The starting design was an 82-residue minibinder that laid its N-terminal strand between two strands of a HAD superfamily hydrolase from Streptococcus anginosus, with three helices resting against the neighbouring surface. Nothing here was measured: every structure and effect on binding was predicted.

Target sequence: MLYPDCKQVLKTLHQHYKIGIIANQLPNLQARLGRFGIDSWIDLVISSADVGLAKPDLAIFELALQQANCLAEGAVMIGDRLDNDILPAKQLGMQTIWIRQGFSHLNHVTNPAEAPDWTVDNLTEILEILG

Starting binder: SFSFYLKSKKLQLKTLEMPPEKLAKILKRVLKQSKETFNNIFDFFIKEATKKQLKNLKKALKIVAKEYYDDLSDDVKKFIKQ

The two are predicted to dock like this:
Amino acid sequence: MLYPDCKQVLKTLHQHYKIGIIANQLPNLQARLGRFGIDSWIDLVISSADVGLAKPDLAIFELALQQANCLAEGAVMIGDRLDNDILPAKQLGMQTIWIRQGFSHLNHVTNPAEAPDWTVDNLTEILEILG
Amino acid sequence: SFSFYLKSKKLQLKTLEMPPEKLAKILKRVLKQSKETFNNIFDFFIKEATKKQLKNLKKALKIVAKEYYDDLSDDVKKFIKQ
Repeated sequence: MLYPDCKQVLKTLHQHYKIGIIANQLPNLQARLGRFGIDSWIDLVISSADVGLAKPDLAIFELALQQANCLAEGAVMIGDRLDNDILPAKQLGMQTIWIRQGFSHLNHVTNPAEAPDWTVDNLTEILEILG
Repeated sequence: SFSFYLKSKKLQLKTLEMPPEKLAKILKRVLKQSKETFNNIFDFFIKEATKKQLKNLKKALKIVAKEYYDDLSDDVKKFIKQ
């Protein structure tokens, strides 16, 4: 399920960034992105169903970075789940933006060393950080 | 739910502004994981980085070479010597 404003934020970010997706989803994630109307802004897609690795296993993040030919420290992870998205990315050295939207109100940071680099309450705030 | 990650040439090149010792640790990790990925990243840096950024990269790669010289490509070895 896409968060509000996701299409506009992705479109804006794509003007300056390459965008990848990591998802715990069934095969055919690319077709689903097309039905959401966002596939033209997504440069790389990794689905756990296609690769046999799943978040929060560091290996799926490492695969994404390898396919992107990118140092972790030169990438930004954006996600709504501290346990599945933010903590693994932070362990690898990626910069991290945690979105407190949807189910994220049930999570909170308990270890300062594991805190995201930024926390936002909606997707449009990401543009203020990265725009 | 989806999560996404972003990269850009600017973000990647900014990593070359780290202290050489920190950059060397990162580059050693990448080299141990995949020589192909390491060499692709090196080629990107050679193509796109400024002279100042390349000077810092050279310092970091000299540190890498102290432990992993035989794992480095000929292009990397040549760059370190320049």

The binder's strand, Ser3 to Lys7, made backbone hydrogen bonds to target Lys18, Gly20 and Ile22 on one side and Val76 and Ile78 on the other. Its helices gathered around the target loop carrying Asn69, Cys70, Leu71 and Glu73.

The first trial was L27M, in the binder's second helix, where the leucine only grazed target Leu71. The variant was predicted to bind about as well as the starting design, which remained the current lead. Methionine did pack against Leu71, but that contact apparently added little.

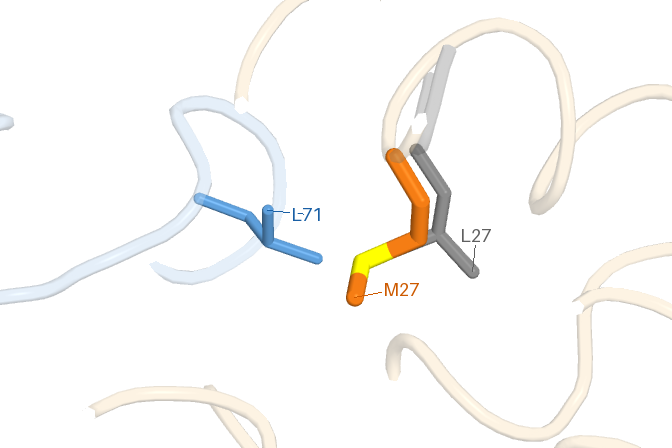
L27M beside target Leu71, with the old side chain gray, the new one orange and target residues blue. Throughout, dashed lines are the polar contacts of just the one model drawn; a bond that most other predictions lack is treated as absent in the text.

Trial 2 made L6N in the strand, where the leucine lay against target Leu13, Tyr17, Ile19 and Ile78. The computed outcome was a steep decline in binding. Asparagine kept the backbone bond to Val76 but packed only on Tyr17. A polar amide probably could not replace a hydrocarbon side chain in so greasy a pocket.

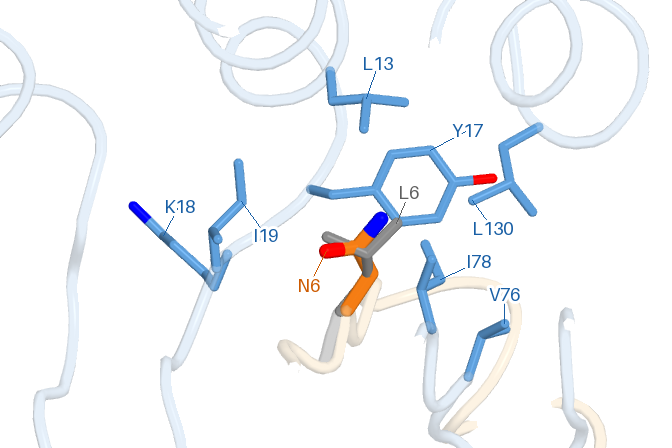
L6N among target Leu13, Tyr17, Ile19, Val76 and Ile78.

Trial 3 combined L6I, replacing that same leucine, with T15V in the first helix, where threonine touched target Leu71 and Glu73. The modelled interaction gained strength, and this became the current lead. Ile6 packed on target Tyr17, Val76, Ile78 and Leu130, while Val15 kept the threonine's partners. Isoleucine's beta branching suits a strand, and valine offers Leu71 a less polar neighbour, so either substitution could have helped.

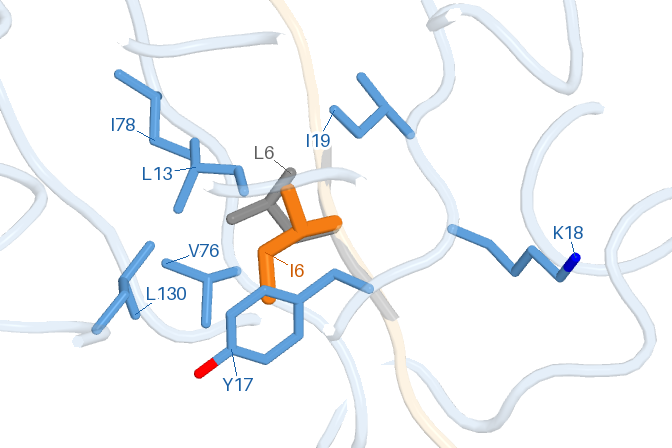
L6I with target Leu13, Tyr17, Ile19, Val76, Ile78 and Leu130.

Trial 4 introduced M18K in a binder loop, where methionine rested on target Glu73. Binding was predicted to improve, and the substitution was carried forward. Lysine also packed on Glu73, and its positive charge may have complemented the acid, although no salt bridge appeared. Elsewhere, binder Phe2 gained backbone bonds to target Asp80, leaving the cause uncertain.

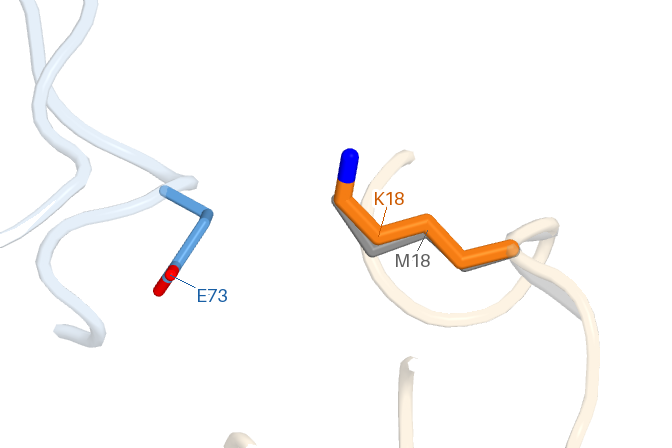
M18K beside target Glu73.

Trial 5 paired S8N, just past the strand, with Q33L in the second helix. The serine had packed on target Tyr17, and the glutamine had hydrogen-bonded to target Glu62. The computed outcome was a decline. Asn8 kept Tyr17 and added a bond to the backbone of target His16, while Leu33 only brushed Glu62 and Gln66. This trial alone could not say which substitution was costly.

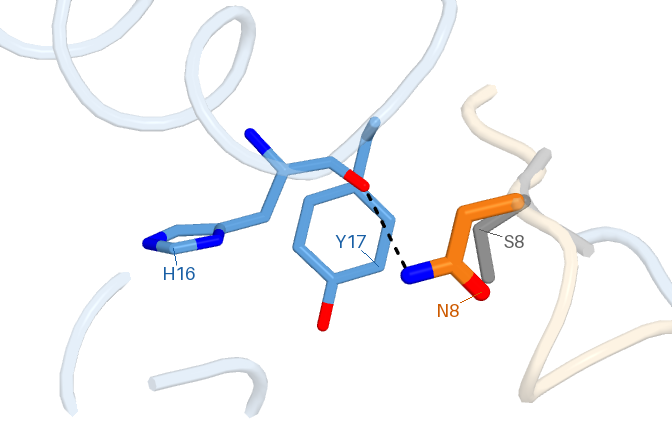
S8N near target His16 and Tyr17.

Trial 6 made F4L and F45Y. Binder Phe4 had sat among target Leu10, Leu13, Ile19 and Ile78, and Phe45, in the third helix, had touched target Leu71. The modelled interaction lost a great deal of strength. Leu4 packed on Leu10 and Ile21, and Tyr45 still met Leu71. Leucine may have underfilled the pocket, though the added hydroxyl at position 45 could also have contributed.

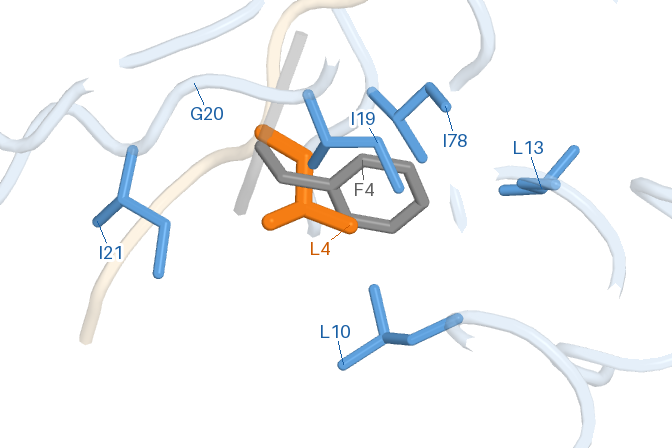
F4L among target Leu10, Leu13, Ile19, Ile21 and Ile78.

Trial 7 brought in Q12F and V30Y. Binder Gln12, in the first helix, had bonded to the backbone of target Asn69 and Leu71 and packed on Cys70, while Val30, in the second, touched Leu71. Predicted binding was far worse, and the variant could not be placed reliably on the target. Phenylalanine cannot make the glutamine's side-chain hydrogen bonds, and either ring might have crowded the target loop.

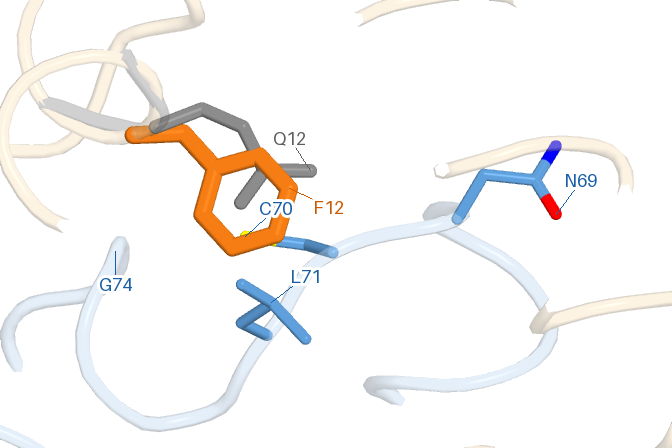
Q12F laid onto the earlier design's pose, near target Asn69, Cys70, Leu71 and Gly74.

Trial 8 was F2I, just ahead of the strand. The phenylalanine had packed on target Tyr3, Cys6, Ile99 and Leu123, with backbone bonds to Asp80. Computed binding declined, and the current lead stood. Isoleucine gave up those partners and touched only target Gln25, suggesting that the smaller side chain reached the surrounding hydrophobic surface less well.

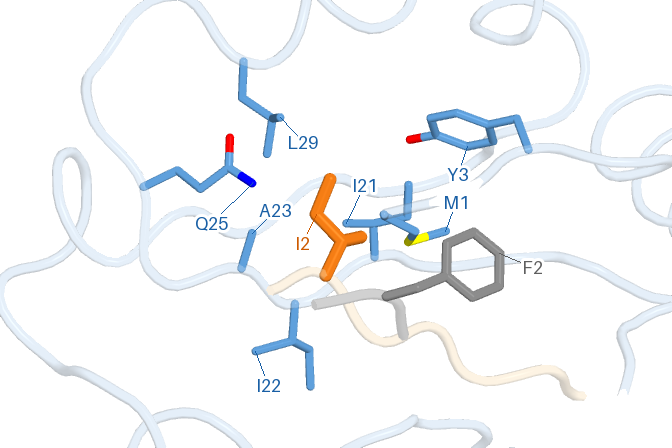
F2I with target Tyr3, Ile21, Ala23, Gln25 and Leu29.

Trial 9 combined S3L with V30W. Binder Ser3 had hydrogen-bonded to target Lys55 and Asp85, and Val30 lay against target Leu71. The interaction was predicted to weaken greatly, and again no trustworthy arrangement of the complex emerged. Leucine would put a nonpolar group between charged partners, while tryptophan might overfill the valine's space. Both trials with an aromatic at position 30 fared badly, but neither isolated it.

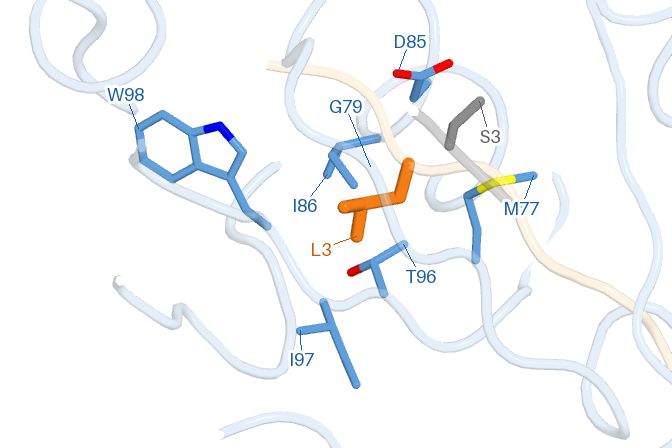
S3L laid onto the earlier design's pose, near target Met77, Gly79, Asp85 and Ile86.

Trial 10 took Q33L alone, removing the binder glutamine that bonded to target Glu62. The variant was expected to bind much like the current lead and was not kept. Leucine simply packed against Glu62, so the hydrogen bond seemed dispensable. That made S8N the likelier source of the decline in trial 5, despite the bond it had added.

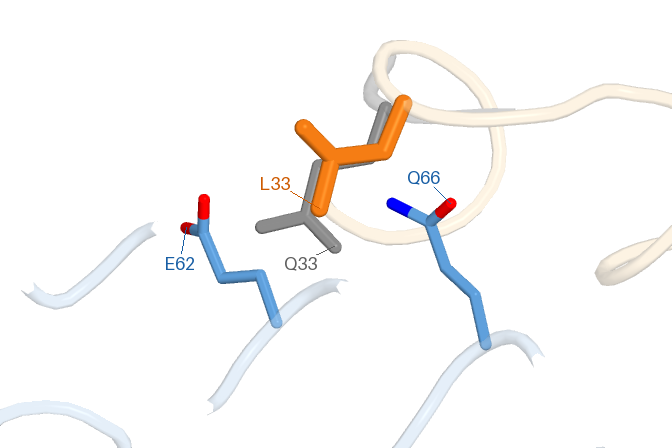
Q33L beside target Glu62 and Gln66.

Trial 11 made F4Y and K7Q in the strand. Phe4 had occupied the pocket of target Leu10, Leu13, Ile19 and Ile78, while Lys7 packed on target Lys18, Ala68 and Cys70 and bonded to the Ala68 backbone. Computed binding was essentially unchanged, and the current lead stayed. Gln7 lost the Ala68 bond and packed on target Cys70 and Ala75. Tyr4 touched Leu10 and Ile21, just as leucine had, so contacts alone did not explain the different outcomes. Keeping an aromatic ring may have mattered.

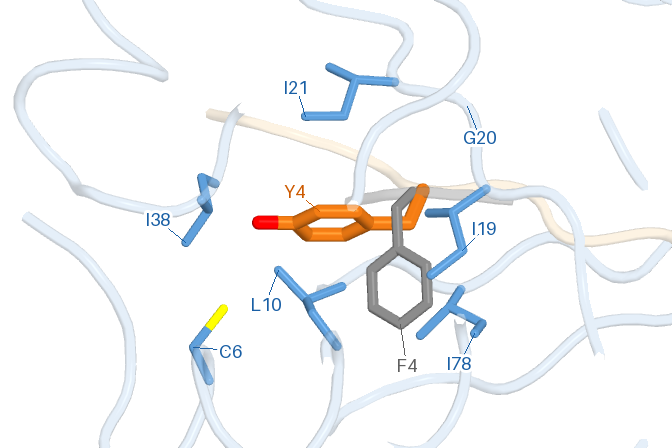
F4Y among target Cys6, Leu10, Ile19, Ile21 and Ile78.

Trial 12 paired F4N, in that same pocket, with R29N in the second helix, where the arginine of the current lead only skimmed target Leu92. The modelled interaction lost much of its strength. Asn4 retained just the backbone bond to target Ile78, and Asn29 found no stable partner. Stripping the hydrophobic packing from position 4 seemed the likelier cause, although the substitutions were not separated.

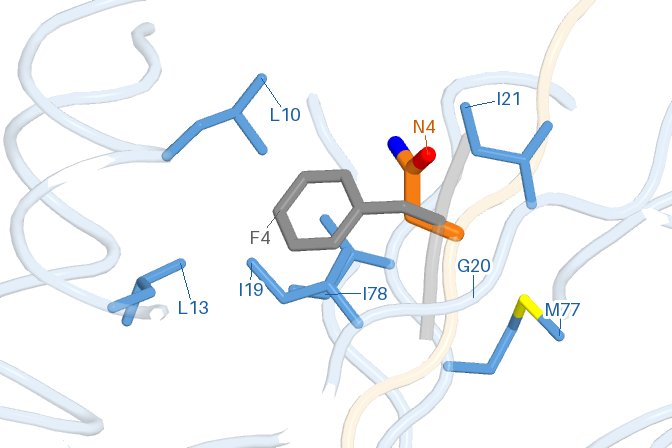
F4N among target Leu10, Leu13, Ile19, Ile21 and Ile78.

Trial 13 made I26Y and T37S, in the second and third helices. Binder Ile26 had packed on target Leu71 and Glu73, while Thr37 lightly touched target Gln66 and Asn69. The pair was predicted to bind worse. Tyr26 kept Glu73 but lost Leu71, and Ser37 gained a hydrogen bond to Asn69. The lost hydrophobic contact may have outweighed the new polar one.

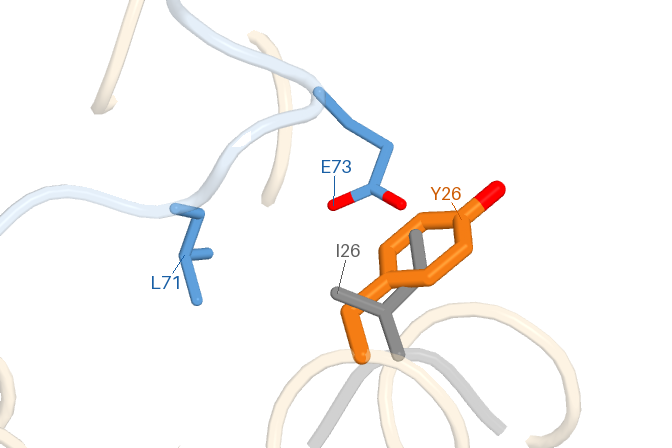
I26Y beside target Leu71 and Glu73.

Trial 14 was I6M, replacing the strand isoleucine that packed on target Tyr17, Val76 and Ile78. The computed result was a decline. Methionine reached Leu13, Tyr17, Ile19 and Ile78, the original leucine's partners. Hydrophobicity alone was apparently not enough, and a flexible, unbranched chain may have supported the strand less well.

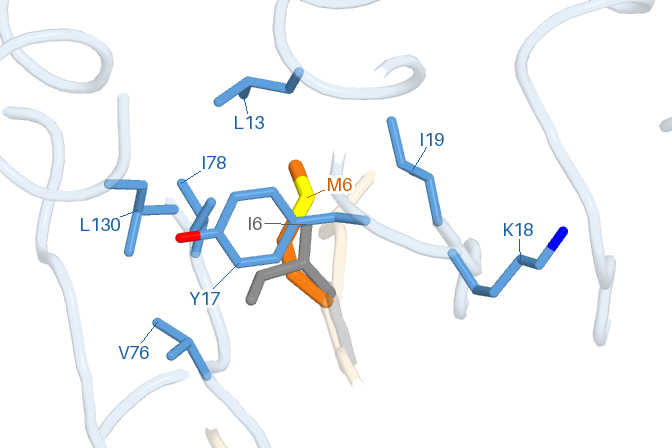
I6M among target Leu13, Tyr17, Ile19, Val76 and Ile78.

Trial 15 changed the strand's other face with Y5I and K7F. Tyr5 had lain over target Gly20, Ile21, Ile22, Ala64, Met77 and Met94, and Lys7 against target Lys18, Ala68 and Cys70. The modelled interaction gained strength, giving a new current lead. Ile5 kept much of the tyrosine's packing and added Ala75, while Phe7 gave up the Ala68 hydrogen bond and reached Leu44. Both plausibly suited this largely nonpolar surface, though neither could be credited alone. Binder Phe2 lost its Asp80 bonds, as it had in several weaker variants, so these were apparently not essential.

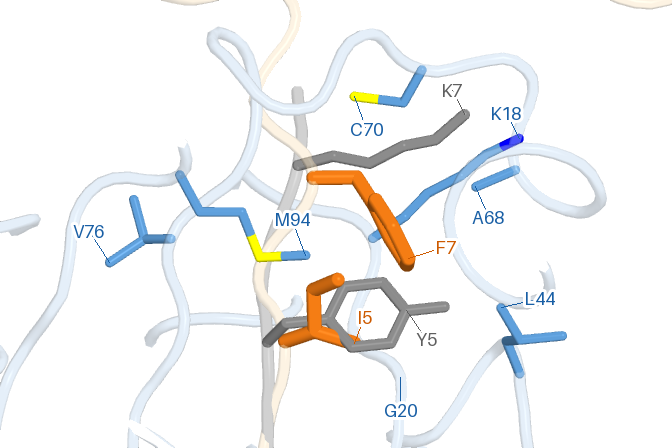
Y5I and K7F with target Lys18, Gly20, Leu44, Ala68, Cys70 and Met94.

Trial 16 combined I6V with Q33L. In the current lead, Ile6 packed on target Tyr17, Ile19, Ile78 and Leu130, and Gln33 bonded to target Glu62. Predicted binding stayed about the same, and neither substitution was kept. Val6 held on to Tyr17 and Leu130, while Leu33 made only glancing contact with Glu62 and Gln66. Valine's tolerance fitted the idea that beta branching mattered more than reach at position 6.

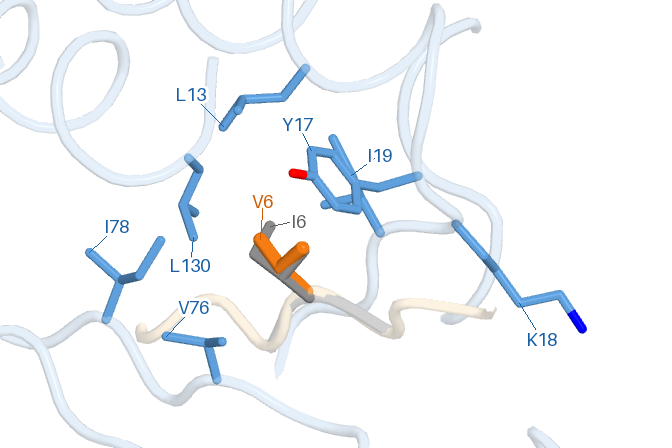
I6V with target Tyr17, Ile19, Val76, Ile78 and Leu130.

The best design overall came from trial 15 and carried Y5I, L6I, K7F, T15V and M18K. Its interface was modelled with confidence, and it was predicted to bind far better than the starting design.

Final binder: SFSFIIFSKKLQLKVLEKPPEKLAKILKRVLKQSKETFNNIFDFFIKEATKKQLKNLKKALKIVAKEYYDDLSDDVKKFIKQ

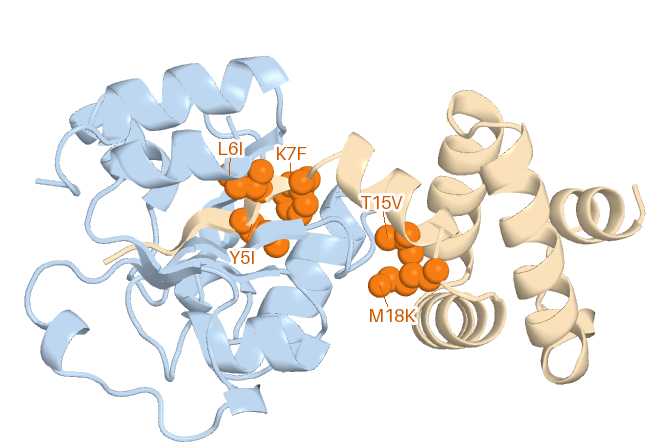
The final complex, with the target pale blue, the binder pale orange and side chains that differ from the start as orange spheres.

Taken together, the predictions favored a binder whose strand paired with the target on both edges and was hydrophobic from positions 4 to 7. They favored an aromatic ring at position 4, near target Leu10 and Ile21, and a beta-branched isoleucine or valine at position 6, against target Tyr17 and Leu130. On the opposite face, isoleucine at 5 and phenylalanine at 7 did well as a pair. Phenylalanine was preferred to isoleucine at position 2, and serine seemed worth keeping both at 3, by target Lys55 and Asp85, and at 8.

In the helices, the favored design surrounded target Leu71 with Val15, Ile26, Val30, Ile41 and Phe45, and used Gln12 to bond to that loop's backbone. Lysine was preferred to methionine at binder position 18, near target Glu73, while positions 27 and 33 were indifferent to the substitutions tried. The predictions argued against asparagine in the strand's hydrophobic pockets, methionine at position 6 and, less certainly because they came in pairs, leucine at 3 or 4 and new aromatic rings at 12, 26 or 30.